The target is a PTS EIIA type-2 domain-containing protein from Priestia, with the sequence: MIEKELLVIDEAFKNKEELIYSLSQKANELGKVSQISHYMQSVLKREEECSTAIGFSVAIPHGKSESVKIPFVAFARPQPFIQWDNNEEEIKLVFLIGVPKEQEGTVHLKILANISRKLIDEEFRLSLLKASSKEELYGLLTEAVQS

The starting design is a 94-residue minibinder, with the sequence: MDTAARREALRLLGGPESTSEEMARRSGGPNFPANLRAASREGRRIYRRAAAELRRAVRRSRGRRRREAEEALREVELAYHFFYLLLIVVLDAQ

Structure prediction before any mutation:
């Protein structure tokens, strides 16, 4: 579910769509997403229904798609931070979440709830912001998703 | 810091029981997904209004006043986080 190839730190993106596309490309390269455009369309449609910026400068873009073949969580800490919602919110941490359509109900909810519950903890958010390597991030994120 | 926006946000978004009761009132009836989306958008509008006011207060304040604004902002963000967690359970479980 979590893989180091799905972790991005200190990269620049023009906007949230470019960031989501970049992470979706990495997921596609690993065989987790079969059709990037179909997956992105579902993520952006979900984002339009209600922004996934959930406070604390965190966003959790996600979408229901048959193009997701293997569950994944991708992560980005962009530099500079990225503008969300018509430049009304600055986002520092982005979690892109993909779940196969047939597993949607149970696995999707568990992933979203576990990440959201860990993000309540200020020390956890600070550790993600201060992490200096993908190895450190991998450890933190693996624990968050599976607990 | 005790602003009107903060108080309104905490009243409408804070705590699972408050948030659940508000969502139930707004989402009832047979058009559940549409009502839930409306409740989600309303909750987000309330959050953004309160958070924007508090972020401005943080930028324009120093010392104790700034720390109080920062704490109020954290309270509003935590309330929104709980509100959104409930939405994840209901909206995205479909």
């Amino acid at each position: 579910m979590i893989e180091k190839e799905l972790l991005v730190i200190d990269e620049a993106f023009k906007n949230k769509e470019e960031l989501i596309y970049s992470l979706s490309q990495k997921a596609n390269e690993l065989g987790k997403v079969s059709q990037i455009s179909h997956y992105m369309q579902s993520v952006l449609k979900r984002e339009e229904e209600c922004s996934t910026a959930i406070g604390f400068s965190v966003a959790i873009p996600h979408g229901k798609s048959e193009s997701v073949k293997i569950p994944f969580v991708a992560f980005a800490r962009p530099q500079p931070f990225i503008q969300w919602d018509n430049n009304e919110e600055e986002i520092k941490l982005v979690f892109l979440i993909g779940v196969p359509k047939e597993q949607e109900g149970t696995v999707h909810l568990k992933i979203l709830a576990n990440i959201s519950r860990k993000l309540i903890d200020e020390e956890f958010r600070l550790s993600l912001l201060k992490a200096s390597s993908k190895e450190e991030l991998y450890g933190l994120l693996t624990e968050a998703v599976q607990s | 810091m005790d602003t009107a926006a903060r108080r309104e946000a905490l009243r409408l978004l804070g705590g699972p029981e408050s948030t659940s009761e508000e969502m139930a009132r707004r989402s009832g009836g047979p058009n559940f997904p549409a009502n839930l989306r409306a409740a989600s958008r309303e909750g987000r509008r309330i959050y953004r209004r309160a958070a924007a006011e508090l972020r401005r207060a943080v930028r324009r304040s120093r010392g104790r006043r700034r720390r109080e604004a920062e704490e109020a902002l954290r309270e509003v963000e935590l309330a929104y986080h709980f509100f959104y967690l409930l939405l994840i359970v209901v909206l995205d479980a479909q």

The site combines a nonpolar surface, including target I54, F56, L112 and I120, with polar groups such as target R46 and H62 and an acidic stretch carrying D85, E88 and E89. Helix 4 of the starting binder lies across the nonpolar surface, while arginines on helix 3 face the acidic stretch. All structures and binding outcomes described here are computed predictions, not experimental measurements. Each candidate is made from, and compared with, the best design so far, called the reference.

## Candidate 1: R48G

Binder R48, on helix 3, forms a salt bridge with target E88 and a hydrogen bond to the backbone of target D85. After R48G, the binder is predicted to hold the target more loosely than the reference does. The variant cannot be placed reliably. Glycine removes the side chain altogether and may also destabilize the helix.

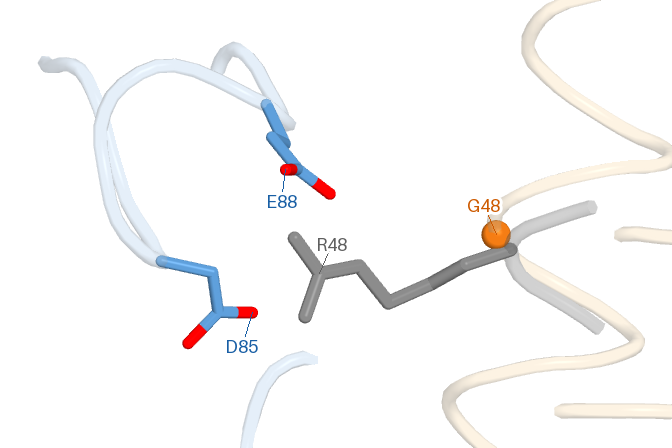
R48G is laid onto the reference pose near target D85 and E88, with the old side chain gray, the new one orange and target residues blue. These views use one predicted model apiece and draw its polar contacts as dashes; a bond that most other predictions lack is treated as absent in the text.

## Candidate 2: R44E/E77I/H81R

Binder R44 pairs with target D85 and E89, binder E77 contacts target F56, and binder H81 lies against target I54, F56, S116 and I120. According to the model, R44E/E77I/H81R likely diminishes binding. No dependable pose emerges. A glutamate facing the acidic stretch could be repelled, but the three effects cannot be separated.

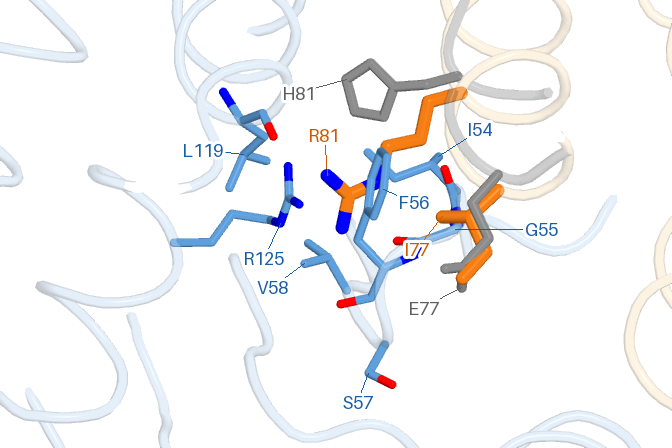
H81R and E77I are laid onto the reference pose near target I54, G55, F56 and L119.

## Candidate 3: H81R/I88R/D92A

Along helix 4, H81 hydrogen-bonds to the backbones of target I54 and S116, I88 rests on target L112, and D92 bonds with target R46 and H62. Following H81R/I88R/D92A, the complex shows impaired predicted binding. Its geometry is uncertain, though adding two long cations while removing a salt bridge plausibly disrupts this face of the helix.

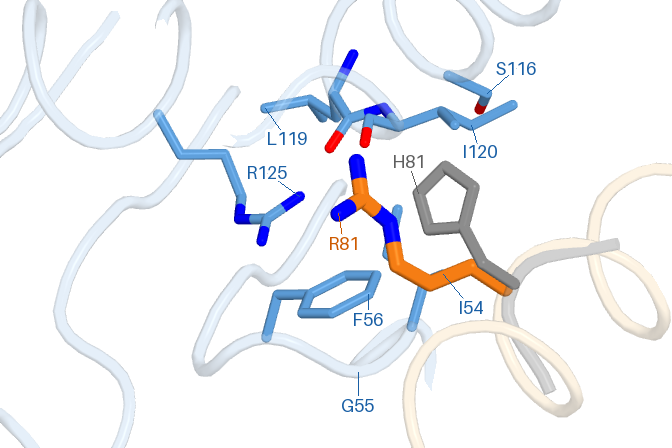
H81R is overlaid on the reference pose among target I54, F56, S116 and I120.

## Candidate 4: H81I

Binder H81 combines hydrogen bonds to the target backbone with packing against target I54, F56, S116 and I120. The H81I variant is expected to engage the target less strongly than the reference does. The model settles on no clear arrangement. Isoleucine has neither a flat ring nor hydrogen-bonding atoms in its side chain, so hydrophobicity alone seems insufficient here.

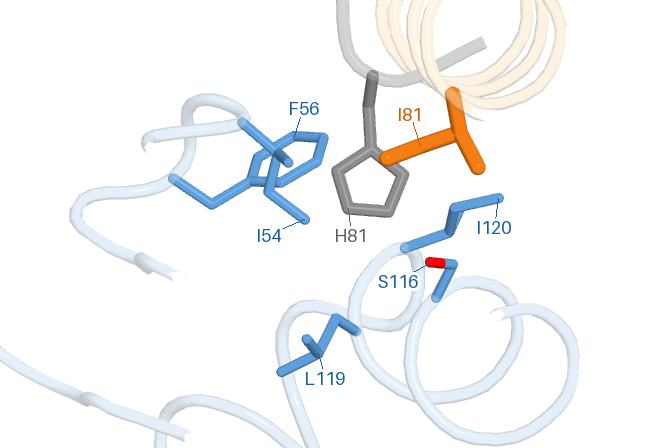
H81I is shown with target I54, F56, S116, L119 and I120.

## Candidate 5: L85E

Binder L85, on helix 4, sits against target A113. With L85E, the modelled hold on the target is looser than that of the reference. No trustworthy pose is obtained, but a likely cost is stripping water from a carboxylate in a largely nonpolar part of the interface.

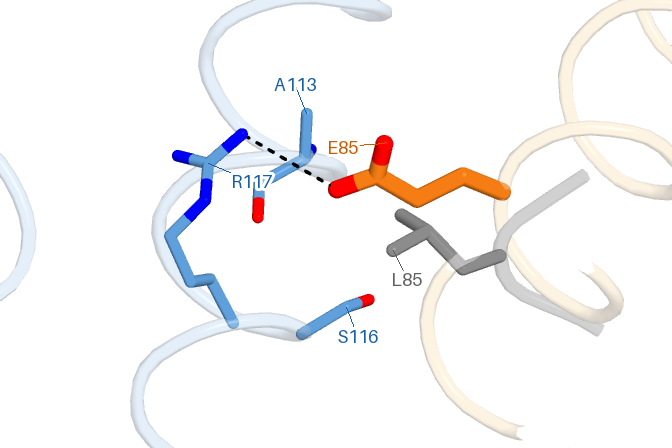
L85E is shown beside target A113, S116 and R117.

## Candidate 6: Q94R

Q94, the binder's last residue, only grazes target K64. The model suggests that Q94R has essentially no effect on binding, and the starting design remains the reference. The arginine finds no lasting partner, as might be expected of a mobile chain end.

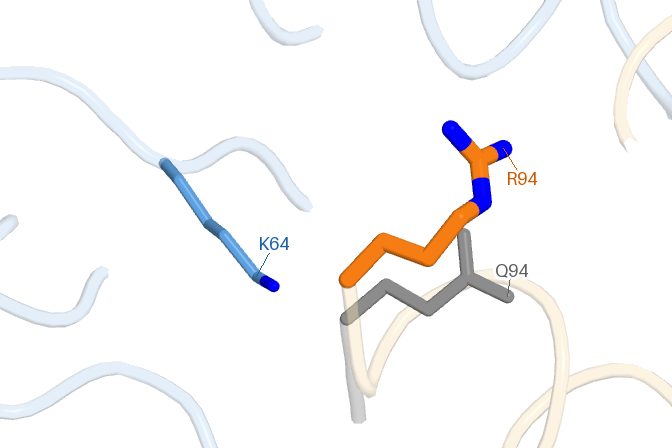
Q94R is shown near target K64.

## Candidate 7: P33M/L85M/L86R

Binder L85 touches target A113, whereas P33 on helix 3 and L86 on helix 4 make no persistent target contact. Following P33M/L85M/L86R, the complex shows improved predicted binding, and this candidate becomes the reference.

Binder M85 now lies against target L112 and S116, while M33 and R86 have no steady partners. Binder L78 gains contact with target I120, and the bond from binder H81 to target S116 moves from backbone to side chain, although binder R55 loses its salt bridge to target E89. Flexible, nonpolar methionine may fit better at position 85, and replacing proline may steady helix 3, but no single mutation can be credited.

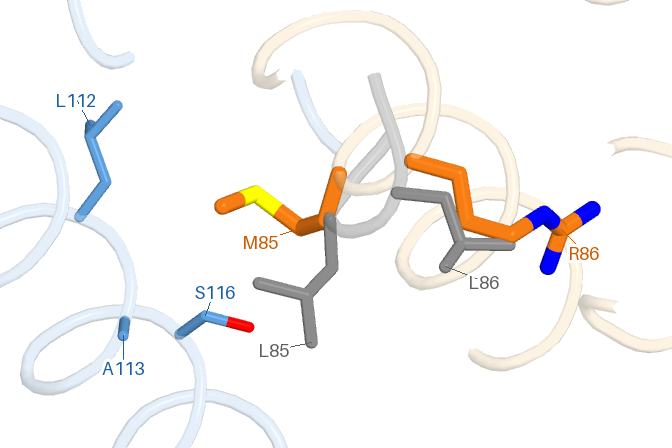
L85M and L86R are shown with target L112, A113 and S116.

## Candidate 8: R48Q

In the new reference, binder R48 both leans on target E88 and forms a salt bridge with it. The R48Q variant is predicted to engage the target about as strongly as the reference does, and is not retained. Glutamine merely brushes target D85 and N87, but binder R55 regains its bridge to target E89. Given R48G, this suggests that the charge is dispensable if a helix-compatible polar side chain remains.

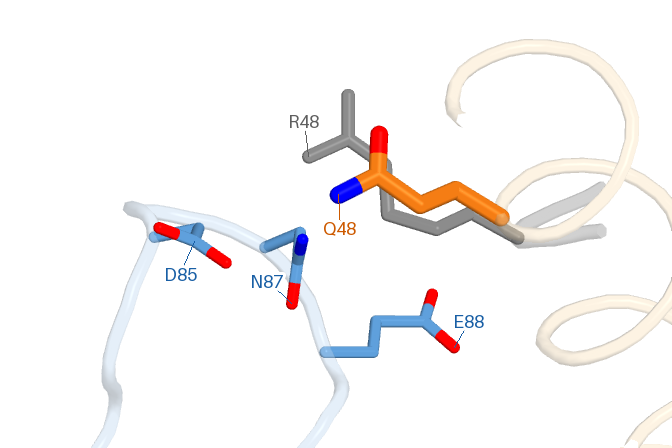
R48Q is shown with target D85, N87 and E88.

## Candidate 9: H81R

Binder H81 nestles against target I54, F56 and S116, hydrogen-bonding to the I54 backbone and to S116. After H81R alone, the binder is predicted to hold the target far more loosely than the reference does. It has no well-defined pose. Arginine can donate hydrogen bonds, but is probably too long to make them where the compact ring does.

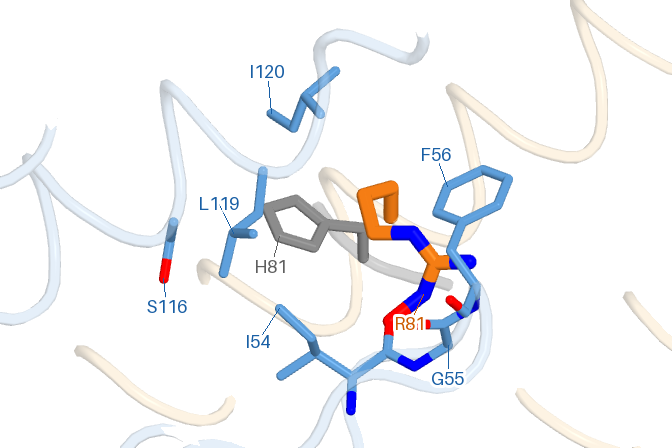
H81R is shown among target I54, F56, S116 and I120.

## Candidate 10: R37Y/R55L/L78A

On helix 3, R37 lightly touches target E49 and R55 has no stable partner, while L78 on helix 4 spans target F56 and I120. By the model's account, R37Y/R55L/L78A likely weakens binding. Binder Y37 gains packing against target E49 and C50, but A78 reaches only target F56, and binder D92 loses a hydrogen bond to target H108. Reduced nonpolar coverage may outweigh the gain, although the mutations are not tested separately.

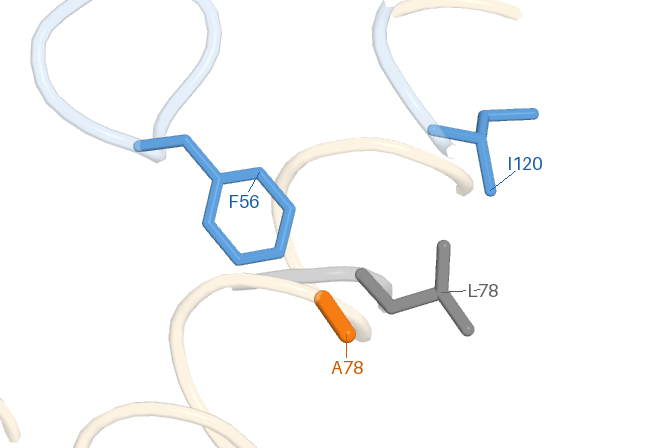
L78A is shown with target F56 and I120.

## Candidate 11: Y80N

Binder Y80, on helix 4, rests against target I54. Following Y80N, the complex shows greatly improved predicted binding, and the mutation is carried forward.

The asparagine itself only skims target G55. The gains appear on helix 3, where M33 meets target E49, L36 meets target C50, and R37 hydrogen-bonds to the E49 backbone. Binder R44 meanwhile loses its salt bridges to target D85 and E89. Removing the bulky ring may let the binder settle differently, bringing helix 3 closer to target E49 and C50.

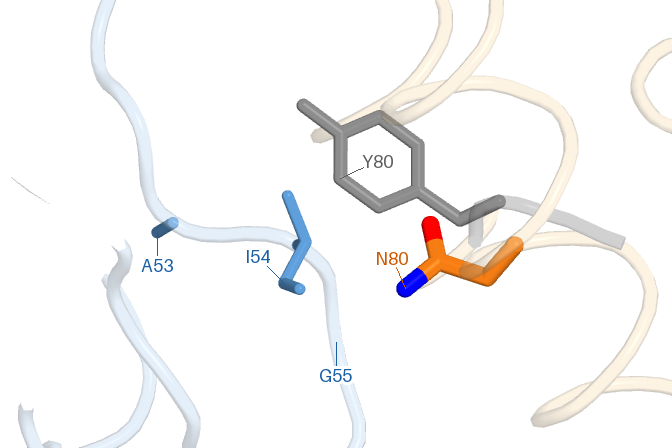
Y80N is shown beside target A53, I54 and G55.

## Candidate 12: S27L

Binder S27 lies on helix 2, without sustained target contact. The S27L variant is computed to engage the target more strongly than the reference does, and replaces it. Leucine also stays off the target, while binder D92 gains a backbone hydrogen bond with target K64 and loses packing against target H108. These contacts do not readily explain the result, though leucine's greater helix propensity might help indirectly.

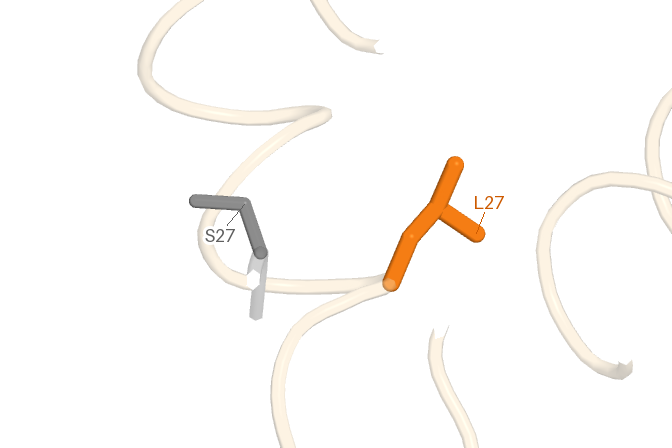
S27L is shown with the old binder laid onto the new pose and no target residue close enough to draw.

## Candidate 13: I88R

Binder I88 now sits against target T52 and I60. After I88R, the predicted hold on the target is far looser than that of the reference. Arginine makes no stable contact, and the losses spread: binder R44 leaves target A53, binder R55 leaves target E89, and binder M85 leaves target S116. A long cation probably cannot be accommodated here, near target R46.

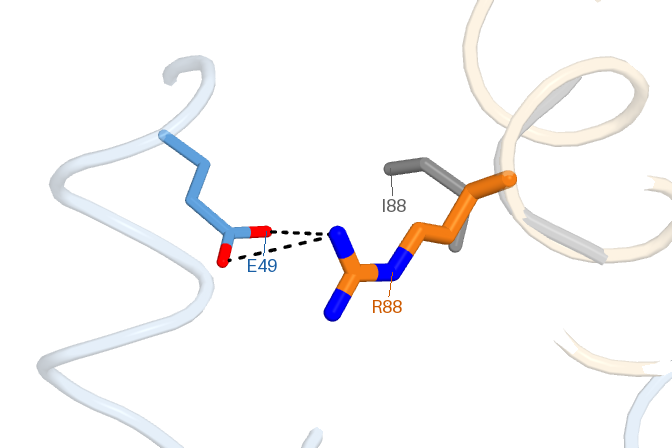
I88R is shown with target E49, the old binder being laid onto the new pose.

## Candidate 14: H81V/F82L/I88L

On helix 4, H81 hydrogen-bonds to target I54 and S116, F82 covers target I120, and I88 touches target T52 and I60. The model indicates that H81V/F82L/I88L likely diminishes binding. Binder V81 contacts target I54, G55 and F56 without the hydrogen bonds, L82 loses target I120, and L88 keeps its partners and adds target I54. The changes at 81 and 82 thus seem the likelier causes, though neither is isolated.

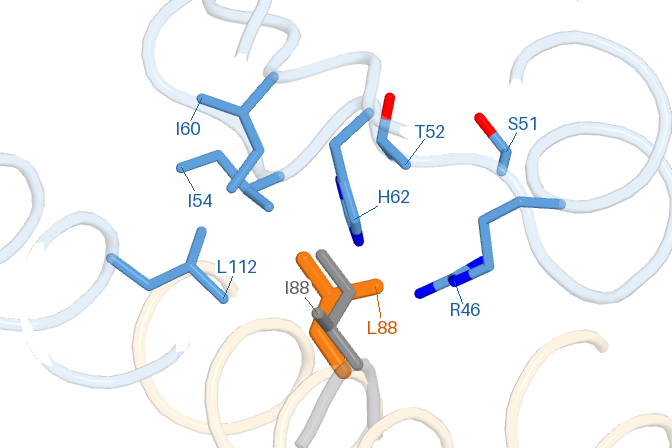
I88L is shown among target R46, T52, I54, I60 and H62.

## Candidate 15: I88N

Binder I88 offers target T52 and I60 a purely nonpolar side chain. Following I88N, predicted binding is essentially unchanged, and the reference stands. Asparagine hydrogen-bonds to target R46, while binder H81 and D92 gain packing against target L119 and H62, respectively. These interactions may offset the lost isoleucine contacts.

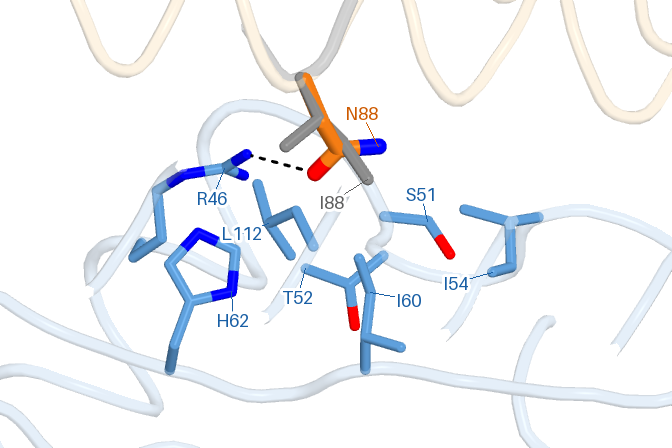
I88N is shown among target R46, T52, I60 and H62.

## Candidate 16: M33Y

Binder M33 lies against target E49. The M33Y variant is expected to engage the target about as strongly as the reference does, and is not kept. Tyrosine makes only glancing contact with E49, and binder R37 loses its bond to that residue's backbone, suggesting that these particular contacts contribute little.

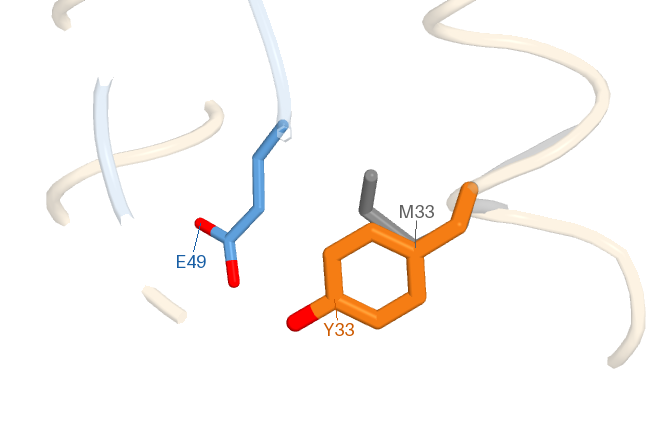
M33Y is shown beside target E49.

## The resulting design

The best design carries S27L/P33M/Y80N/L85M/L86R and is predicted to bind far better than the starting design, with a confidently modelled interface. Its sequence is: MDTAARREALRLLGGPESTSEEMARRLGGPNFMANLRAASREGRRIYRRAAAELRRAVRRSRGRRRREAEEALREVELANHFFYMRLIVVLDAQ

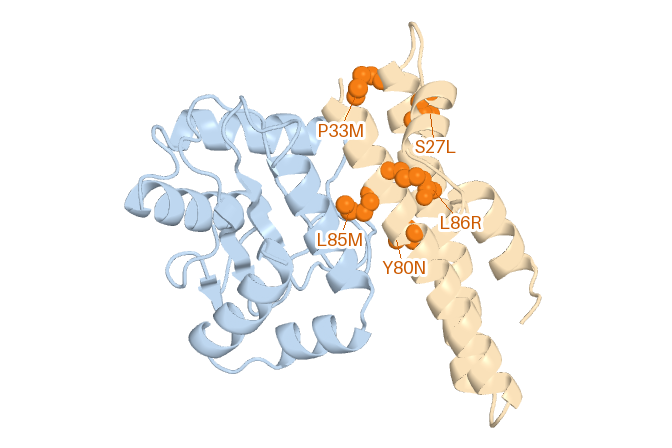
The final complex is shown with the target pale blue, the binder pale orange and side chains that differ from the start as orange spheres.

The predictions favor a binder whose helix 4 combines nonpolar packing with well-placed polar groups. Histidine at binder position 81 is the clearest preference, packing against target I54 and F56 while hydrogen-bonding to the I54 backbone and to S116. Sizeable nonpolar side chains at binder positions 78, 82, 84 and 85 cover target I54, F56, I60, L112 and I120, and binder D92 bonds with target R46, H62 and H108, although most of these positions are not tested singly. Position 88 accepts isoleucine or asparagine, and position 80 does much better with asparagine than with tyrosine.

On helix 3, arginines at 44, 48 and 55 complement the target's acidic stretch, with glutamine tolerated at 48. Away from the interface, leucine is preferred to serine at 27. The predictions argue against arginine at binder position 81 or 88 most strongly, and also against isoleucine at 81, glutamate at 85 and glycine at 48.